# Changing a minibinder against BioH

The target is the biotin synthesis protein BioH from Gammaproteobacteria.

Target sequence: MTVASSPCFSAREGWPGIKPEILGGFQQQLSDDFQRTVERFLALQTLGTETARQDARTLKSVVLAQPMPDVDVLNGGLEILKTVDLREALKNVNMPFLRLYGYLDGLVPRKIVPLLDTLWPHSTSQIMAKAAHAPFISHPAAFCQALMTLKSSL

Starting binder sequence: SRFGSITLDELIRLYRRHNSVVGLYSPKSVERLIRRFDKDGSGELSEESIRDIFAVLHFYSMFPIEVN

Every structure here is predicted, and every statement about binding is computed from those models rather than measured.

## 1. D52N and H58V

What happens when D52N removes a charge and H58V removes a ring from the binder's third helix?

Result: Predicted affinity is about the same. Neither the start nor this mutant can be placed reliably on BioH, so there are no trustworthy contacts to compare. The start remains the working design.

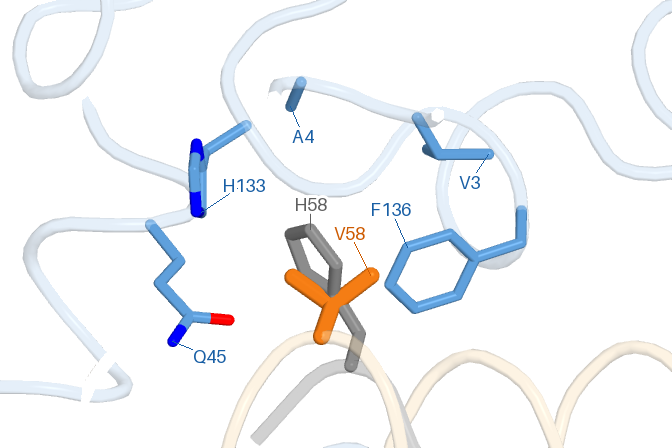
H58V near target Gln45, His133 and Phe136, with the old side chain gray, the new one orange and target residues blue. Only one of the repeated predictions is pictured each time, with dashes for its possible hydrogen bonds; the description keeps to bonds found in a majority of the models.

## 2. F3E, R17F, F37I and R51L

How does the binder respond to F3E in its opening loop, with R17F, F37I and R51L spread over its three helices?

Result: The set is predicted to diminish binding. Two arginines give way to hydrophobic side chains, but the binder's placement stays uncertain and contacts cannot explain the loss.

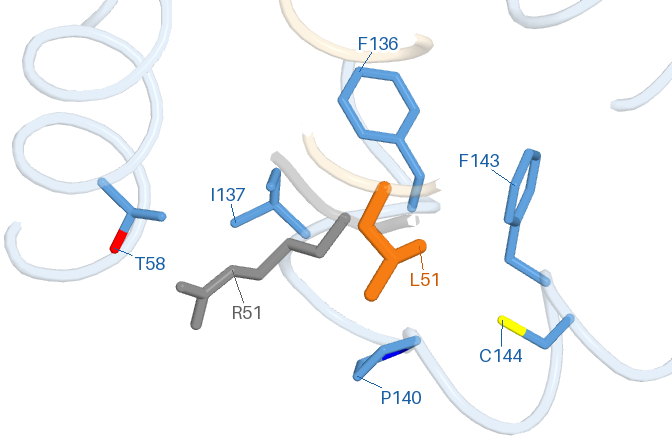
R51L near target Thr58, Ile137 and Pro140.

## 3. S5G, E47N and D52W

What if S5G loosens the opening loop while E47N and D52W remove two acids from helix 3?

Result: Predicted affinity is lower. Without a dependable model of the complex, the cause remains open.

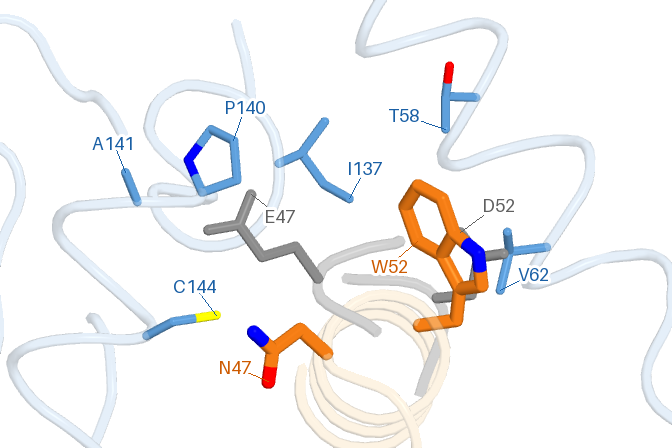
D52W and E47N with target Val62, Pro140, Ala141 and Cys144.

## 4. L14G, L33I, F54S and I65W

L14G and F54S shrink helical side chains, L33I moves a branch, and I65W enlarges a residue in the tail. What follows?

Result: A predicted loss. Glycine and serine might weaken the binder's helices, although no reliable docking supports an explanation.

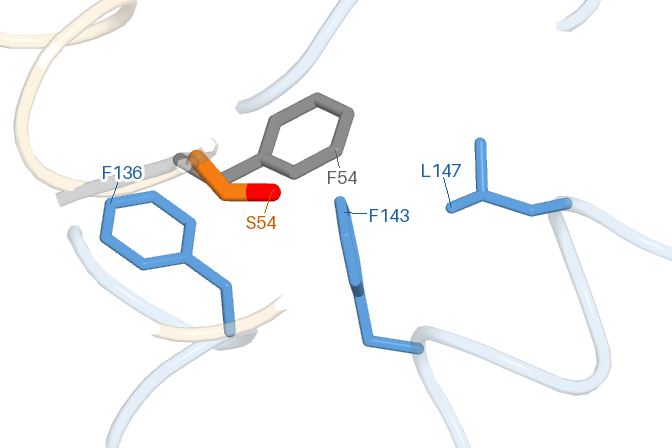
F54S beside target Phe136, Phe143 and Leu147.

## 5. I6T, L33V, I50N and M62G

What comes of making four hydrophobic residues smaller or more polar through I6T, L33V, I50N and M62G?

Result: This mutant is predicted to diminish binding. It offers less nonpolar surface, but its position on BioH is too uncertain to say whether that matters.

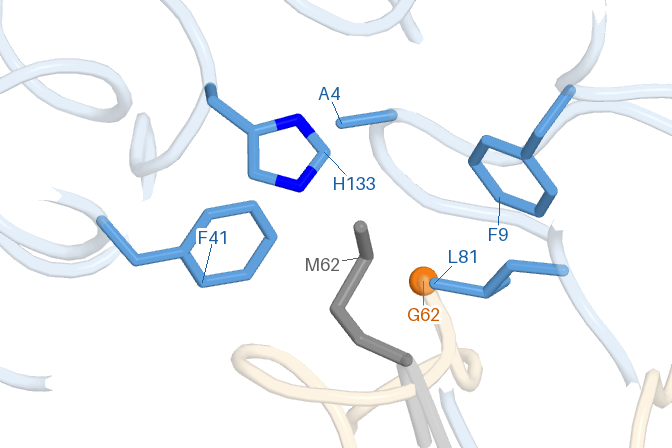
M62G with target Phe9, Phe41 and Leu81.

## 6. L24R and F54Y

How do L24R, adding a charge to a loop, and F54Y, adding a hydroxyl in helix 3, affect binding?

Result: The predicted gain is large, and this mutant becomes the working design. The binder now has a credible position on BioH. Its Tyr54 rests against target Val3, Phe136, Phe143 and Leu147, a hydrophobic patch well suited to an aromatic ring, while its Arg24 only grazes target Phe9.

Tyr54 therefore looks the likelier contributor, but neither change is tested alone. No hydrogen bond appears for the hydroxyl, so the contacts do not show why tyrosine would outdo phenylalanine.

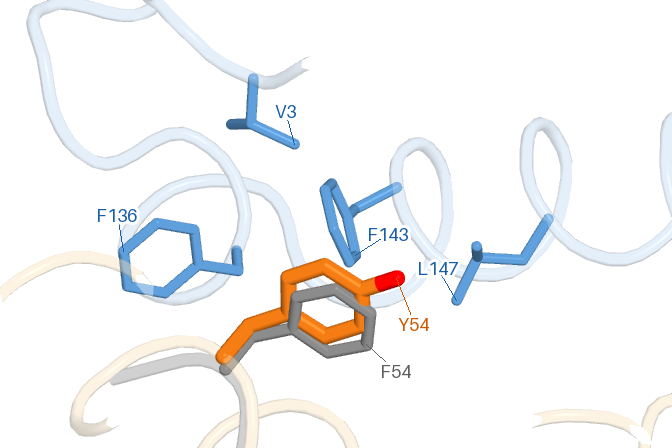
F54Y among target Val3, Phe136, Phe143 and Leu147.

## 7. E10M, R13Y, E47L and A55F

What happens when E10M, R13Y and E47L remove three charges and A55F adds a ring?

Result: Predicted affinity is far lower, and the binder's placement becomes unreliable. In the working design, Glu10 forms a salt bridge with target Lys151, Arg13 meets target Leu154, and Glu47 lies along target Pro140, Ala141 and Cys144. The small binder Ala55 sits against target Phe136. Crowding there and removal of the salt bridge are both plausible causes.

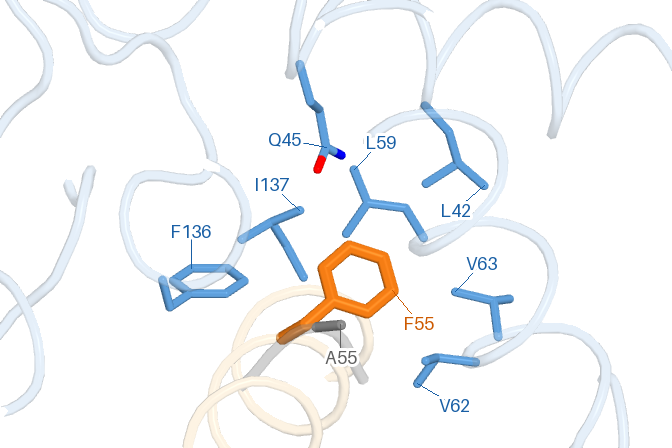
A55F with target Leu42, Val62, Phe136 and Ile137.

## 8. H58T, P64Q and I65W

What does H58T in helix 3 do alongside P64Q and I65W in the tail?

Result: Predicted binding hardly moves, and the changes are not kept. Binder His58 touches target Val3, Ala4, His133 and Phe136, hydrogen bonding to Val3 and His133, whereas threonine retains only Phe136. Binder Gln64 keeps proline's contact with target Ile80 but loses Gly77, and binder Trp65 covers target Pro69 and Val73 as isoleucine does. The histidine's hydrogen bonds appear dispensable in this combination.

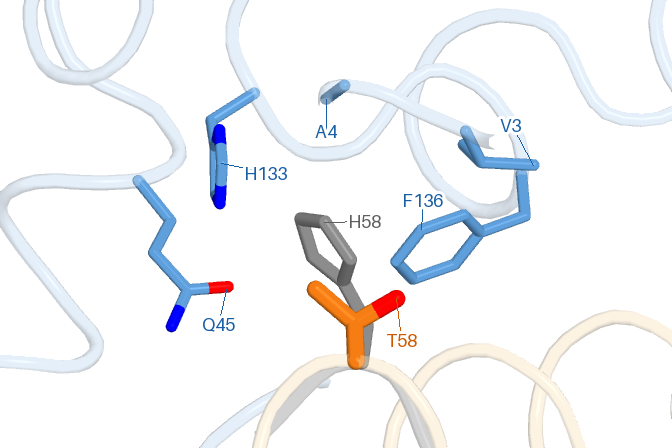
H58T near target Val3, His133 and Phe136.

## 9. S5M, I6E, I50L and F63R

How does the binder fare with S5M and I6E in the opening loop, plus I50L and F63R in helix 3?

Result: A large predicted loss, with no dependable docking left. Two changes put charges on hydrophobic surfaces: binder Ile6 normally meets target Leu147 and Met148, and binder Phe63 nestles among target Phe41, Leu74 and Leu78. Burying unpaired charges is costly and may explain the result. However, the changes could also disturb binder Ser5's backbone hydrogen bond to target Lys151, or binder Ile50's fit against target Phe143 and Cys144.

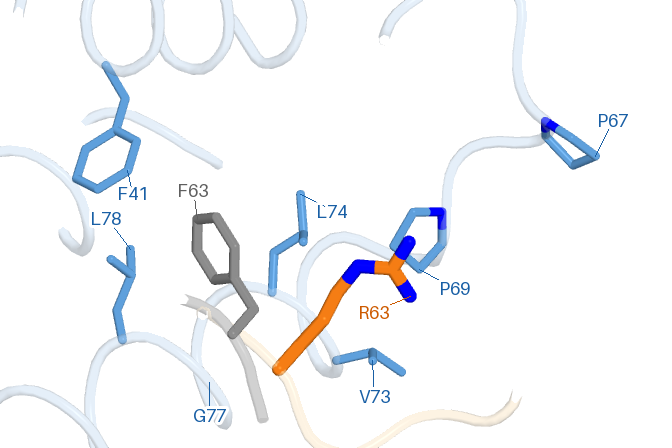
F63R with target Phe41, Leu74 and Leu78.

## 10. R2K, R13K and E47D

R2K, R13K and E47D preserve charge while altering shape. What is their effect?

Result: Predicted affinity holds roughly level, so the working design stays. Binder position 2 loses its faint contacts with target Met148 and Lys151, and binder Lys13 only brushes target Leu154. The shorter binder Asp47 lets go of target Pro140, Ala141 and Cys144, but binder Phe3 moves onto that patch. This may compensate, even though binder Ser1 and Ile50 also lose contacts.

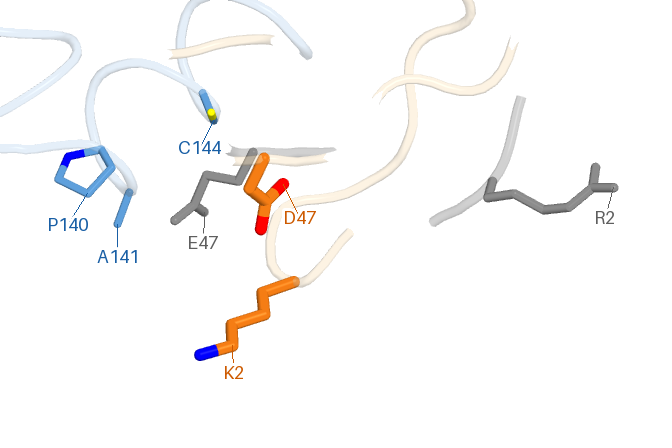
E47D and R2K, shown with target Pro140, Ala141 and Cys144.

## 11. S5E, R17Y, R36N and D52R

What if S5E, R17Y, R36N and D52R redistribute the binder's charges?

Result: They are predicted to diminish binding sharply, and the complex can no longer be modelled with confidence. All four original residues touch BioH: Ser5 hydrogen bonds through its backbone to target Lys151, Arg17 bonds to target Ser153, Arg36 bonds to target Gln66, and Asp52 lies against target Val62. Tyrosine and asparagine may lack arginine's flexible reach, but no single change can be blamed.

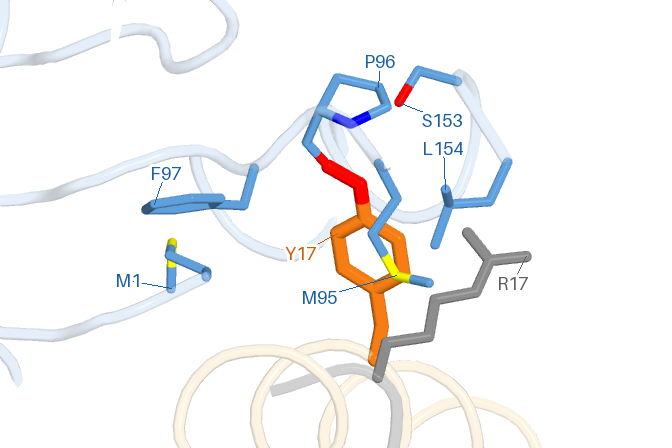
R17Y near target Met95, Pro96, Ser153 and Leu154.

## 12. L8V, H18E and H58N

What follows when L8V trims helix 1 and H18E and H58N replace both histidines?

Result: The trio is predicted to boost binding and enters the working design. Binder Asn58 gives up histidine's contacts with target Val3 and Ala4, keeps Phe136 and the bond to the His133 backbone, and adds a hydrogen bond to target Gln45. An amide can both donate and accept hydrogen bonds, which may suit these polar partners.

Binder Glu18 stays on target Phe97 while exchanging Thr2 for Met1, and binder position 8 has no lasting contact before or after. The credit belongs to the set.

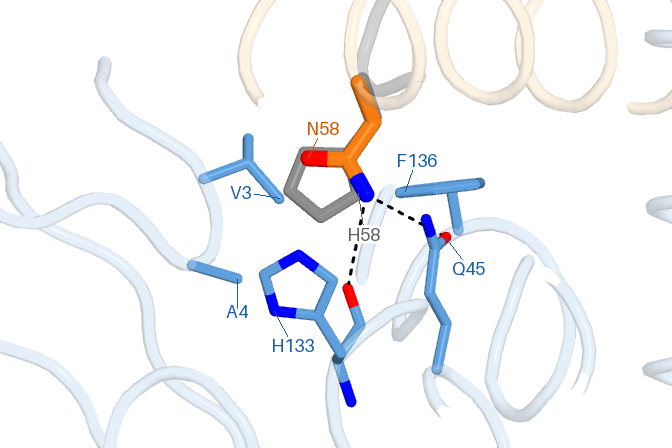
H58N with target Gln45, His133 and Phe136.

## 13. V22N and V56I

How does it go when V22N makes one valine polar and V56I enlarges another?

Result: Predicted affinity is essentially unchanged, and the pair is set aside. Binder Asn22 loses valine's contacts with target Phe97 and Trp120, while binder Ile56 keeps target Gln66 and also reaches Val62. Binder Asn58 loses its bond to the target His133 backbone. These effects may cancel, or each may be small.

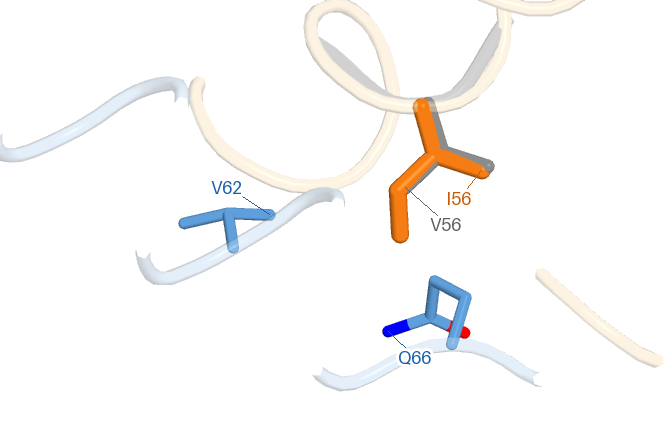
V56I beside target Val62 and Gln66.

## 14. L14D, V22M and N58F

What do an acid from L14D, a longer chain from V22M and a ring from N58F do together?

Result: There is no clear predicted gain or loss, so the working design stands. Binder Asp14 trades leucine's packing against target Leu150, Lys151 and Leu154 for a hydrogen bond to the target Met1 backbone. Binder position 22 shifts from target Phe97 and Trp120 to Leu86. Binder Phe58 cannot make asparagine's hydrogen bonds but covers target Val3, Ala4, His133 and Phe136, so added packing may offset what is lost.

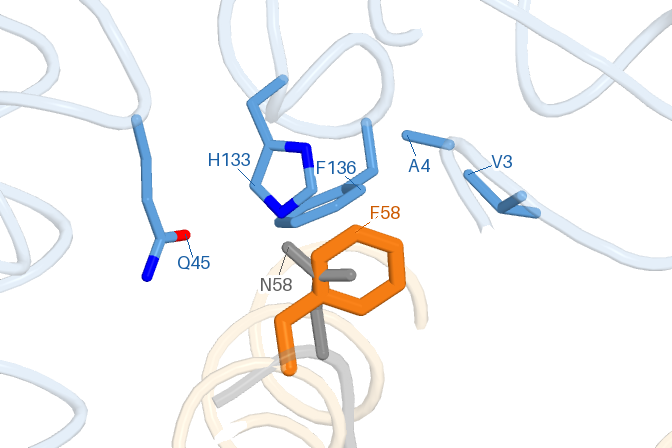
N58F with target Val3, Ala4, His133 and Phe136.

## 15. R13L, V22M and F37T

What happens when V22M comes with R13L in helix 1 and F37T in helix 2?

Result: Predicted affinity is lower. Binder Leu13 still meets target Leu154, but binder Met22 leaves target Phe97 and Trp120 for Thr2, and binder Thr37 loses a glancing contact with target Gln66. Elsewhere, binder Asn58 loses its bond to target Gln45, while binder Met62 gains target Leu81. The previous mutant tolerates both V22M and the missing bond, so the cause may lie at position 13 or 37, perhaps within the binder's own fold.

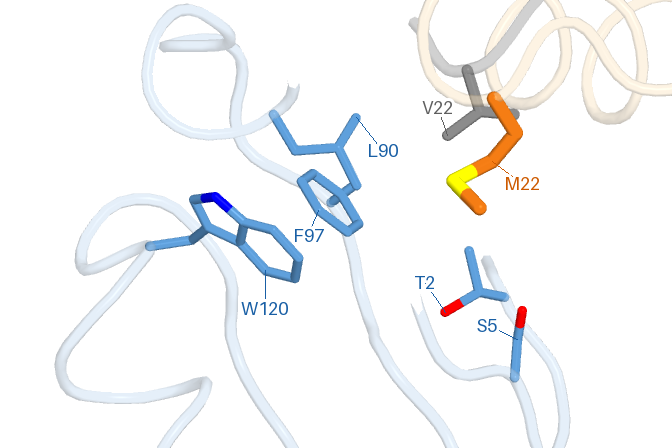
V22M near target Thr2, Phe97 and Trp120.

## 16. S5F and I6T

How does the opening loop take S5F together with I6T?

Result: The pair brings a predicted loss. Binder Ser5's backbone hydrogen bond to target Lys151 disappears, as does binder Ile6's firm packing against target Met148. Both replacements merely skim those residues, and contacts also shift along helix 1. Because the bond comes from the backbone, its loss suggests that the loop sits differently.

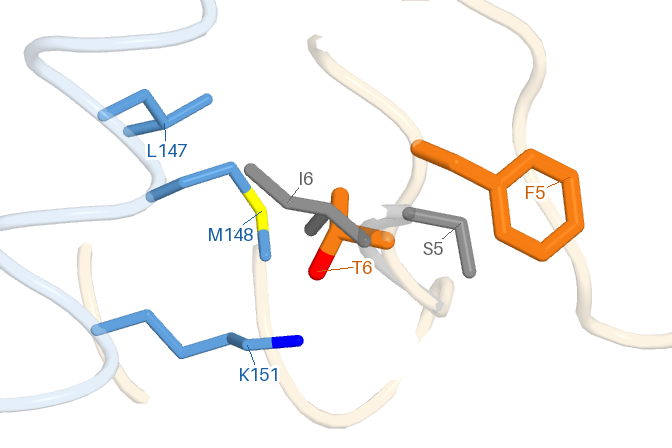
I6T and S5F with target Leu147, Met148 and Lys151.

## 17. E10D, L14I, V56I and P64G

What is the effect of three conservative changes, E10D, L14I and V56I, combined with P64G in the tail?

Result: Predicted affinity is higher, and all four are carried forward. Binder Asp10 keeps the salt bridge to target Lys151 while releasing Leu154. Binder Ile14 stays on target Leu150 and exchanges Lys151 and Leu154 for Leu147, a suitably hydrophobic partner. Binder Ile56 again adds target Val62, although that brings no net gain in mutant 13.

Binder Gly64 loses proline's contacts with target Gly77, Ile80 and Leu81, and binder Met62 picks up that leucine. Binder Arg17 switches its hydrogen bond from target Ser153 to the Pro96 backbone. The helices may settle more favorably, but no change is isolated.

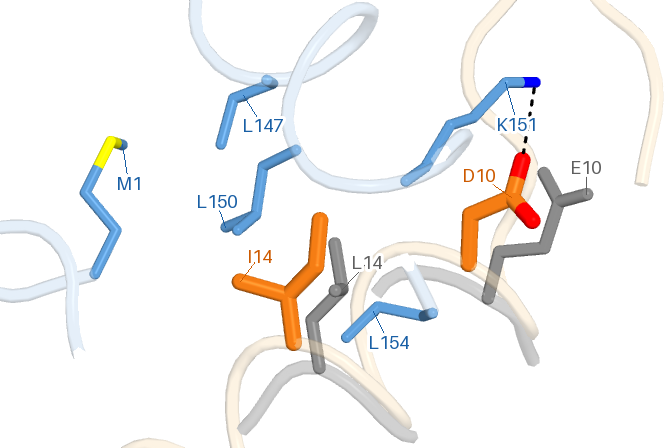
L14I and E10D with target Leu147, Leu150, Lys151 and Leu154.

## 18. F3M and N58G

What if F3M replaces a ring in the opening loop and N58G removes a side chain altogether?

Result: Predicted binding stays about level, and neither change is adopted. Binder position 3 remains in only light contact with target Met148. Binder Gly58 loses the bond to target Gln45 and the contact with Phe136, while binder Tyr60 gains target Gln66. This argues against Asn58 being an essential anchor.

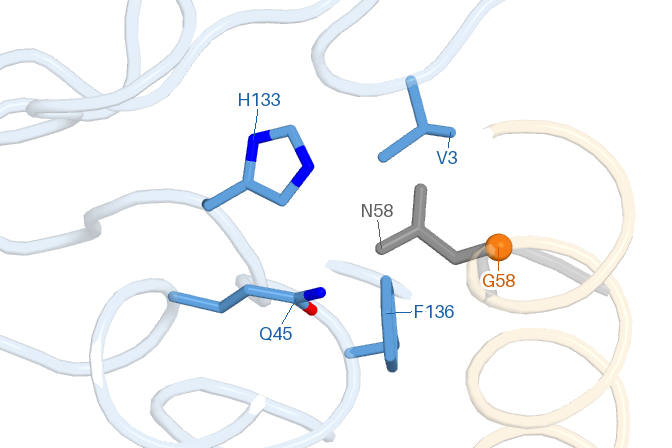
N58G near target Gln45, His133 and Phe136.

## 19. I50V and Y60F

How does helix 3 respond when I50V removes a carbon and Y60F removes a hydroxyl?

Result: Predicted affinity is much the same, leaving the working design in place. Binder Val50 still reaches target Phe143 and Cys144. Binder Phe60 loses tyrosine's hydrogen bond to the target Pro67 backbone but leans on target Gln66 and Met68, apparently an even trade.

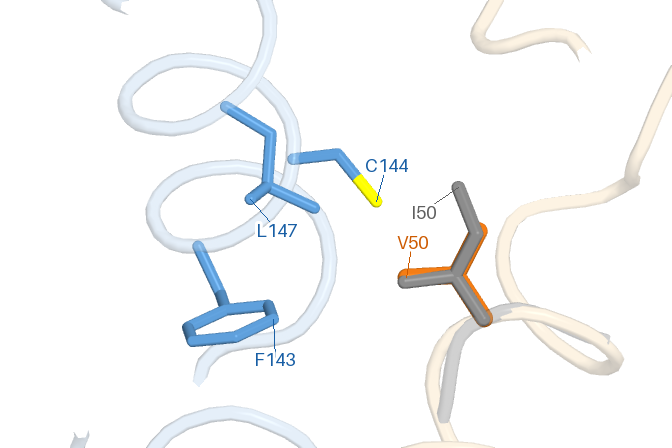
I50V beside target Phe143, Cys144 and Leu147.

## The design and what BioH asks of it

The best design overall is mutant 17, which carries L8V, E10D, L14I, H18E, L24R, F54Y, V56I, H58N and P64G. Its predicted affinity is far higher than the start's, and its interface is modelled with confidence.

Final binder sequence: SRFGSITVDDLIRIYRRENSVVGRYSPKSVERLIRRFDKDGSGELSEESIRDIYAILNFYSMFGIEVN

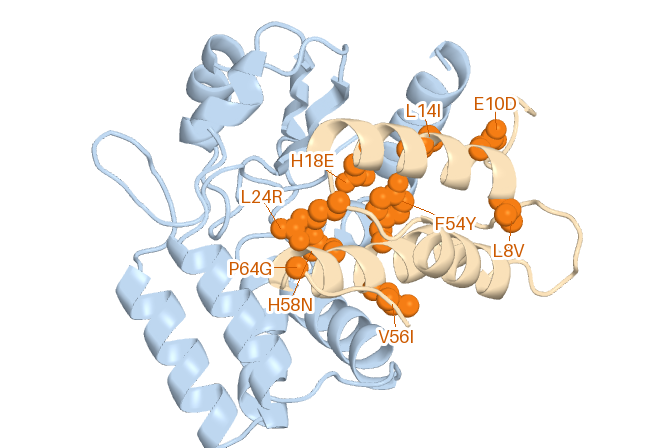
The final complex, with BioH pale blue, the binder pale orange and side chains that differ from the start as orange spheres.

The predictions favor a broad hydrophobic face on binder helix 3. Its Tyr54 meets target Val3, Phe136, Phe143 and Leu147, flanked by a small Ala55 and a branched isoleucine or valine at 50. Further along, binder Ile56 meets target Val62, Phe59 meets target Val38, Leu42, Val63 and Met68, and Met62 and Phe63 gather around target Phe41. A hydrophobic residue at binder position 65 covers target Pro69 and Val73.

Toward the binder's other end, the models favor nonpolar Ile6 against target Leu147 and Met148, with an acid at binder position 10 and the Ser5 backbone both engaging target Lys151. Binder Ile14 sits by target Leu150, and binder Arg17 and Val21 cover the target stretch from Met95 to Phe97. Binder positions 14, 58 and 64 accept quite different side chains in the combinations tried.

The predictions disfavor sets that put charge at binder position 6 or 63, add bulk at 55 while removing the acid at 10, replace Arg17 and Arg36, or disturb the loop at 5 and 6. Each warning comes from changes made together, so the share of any single one remains an inference.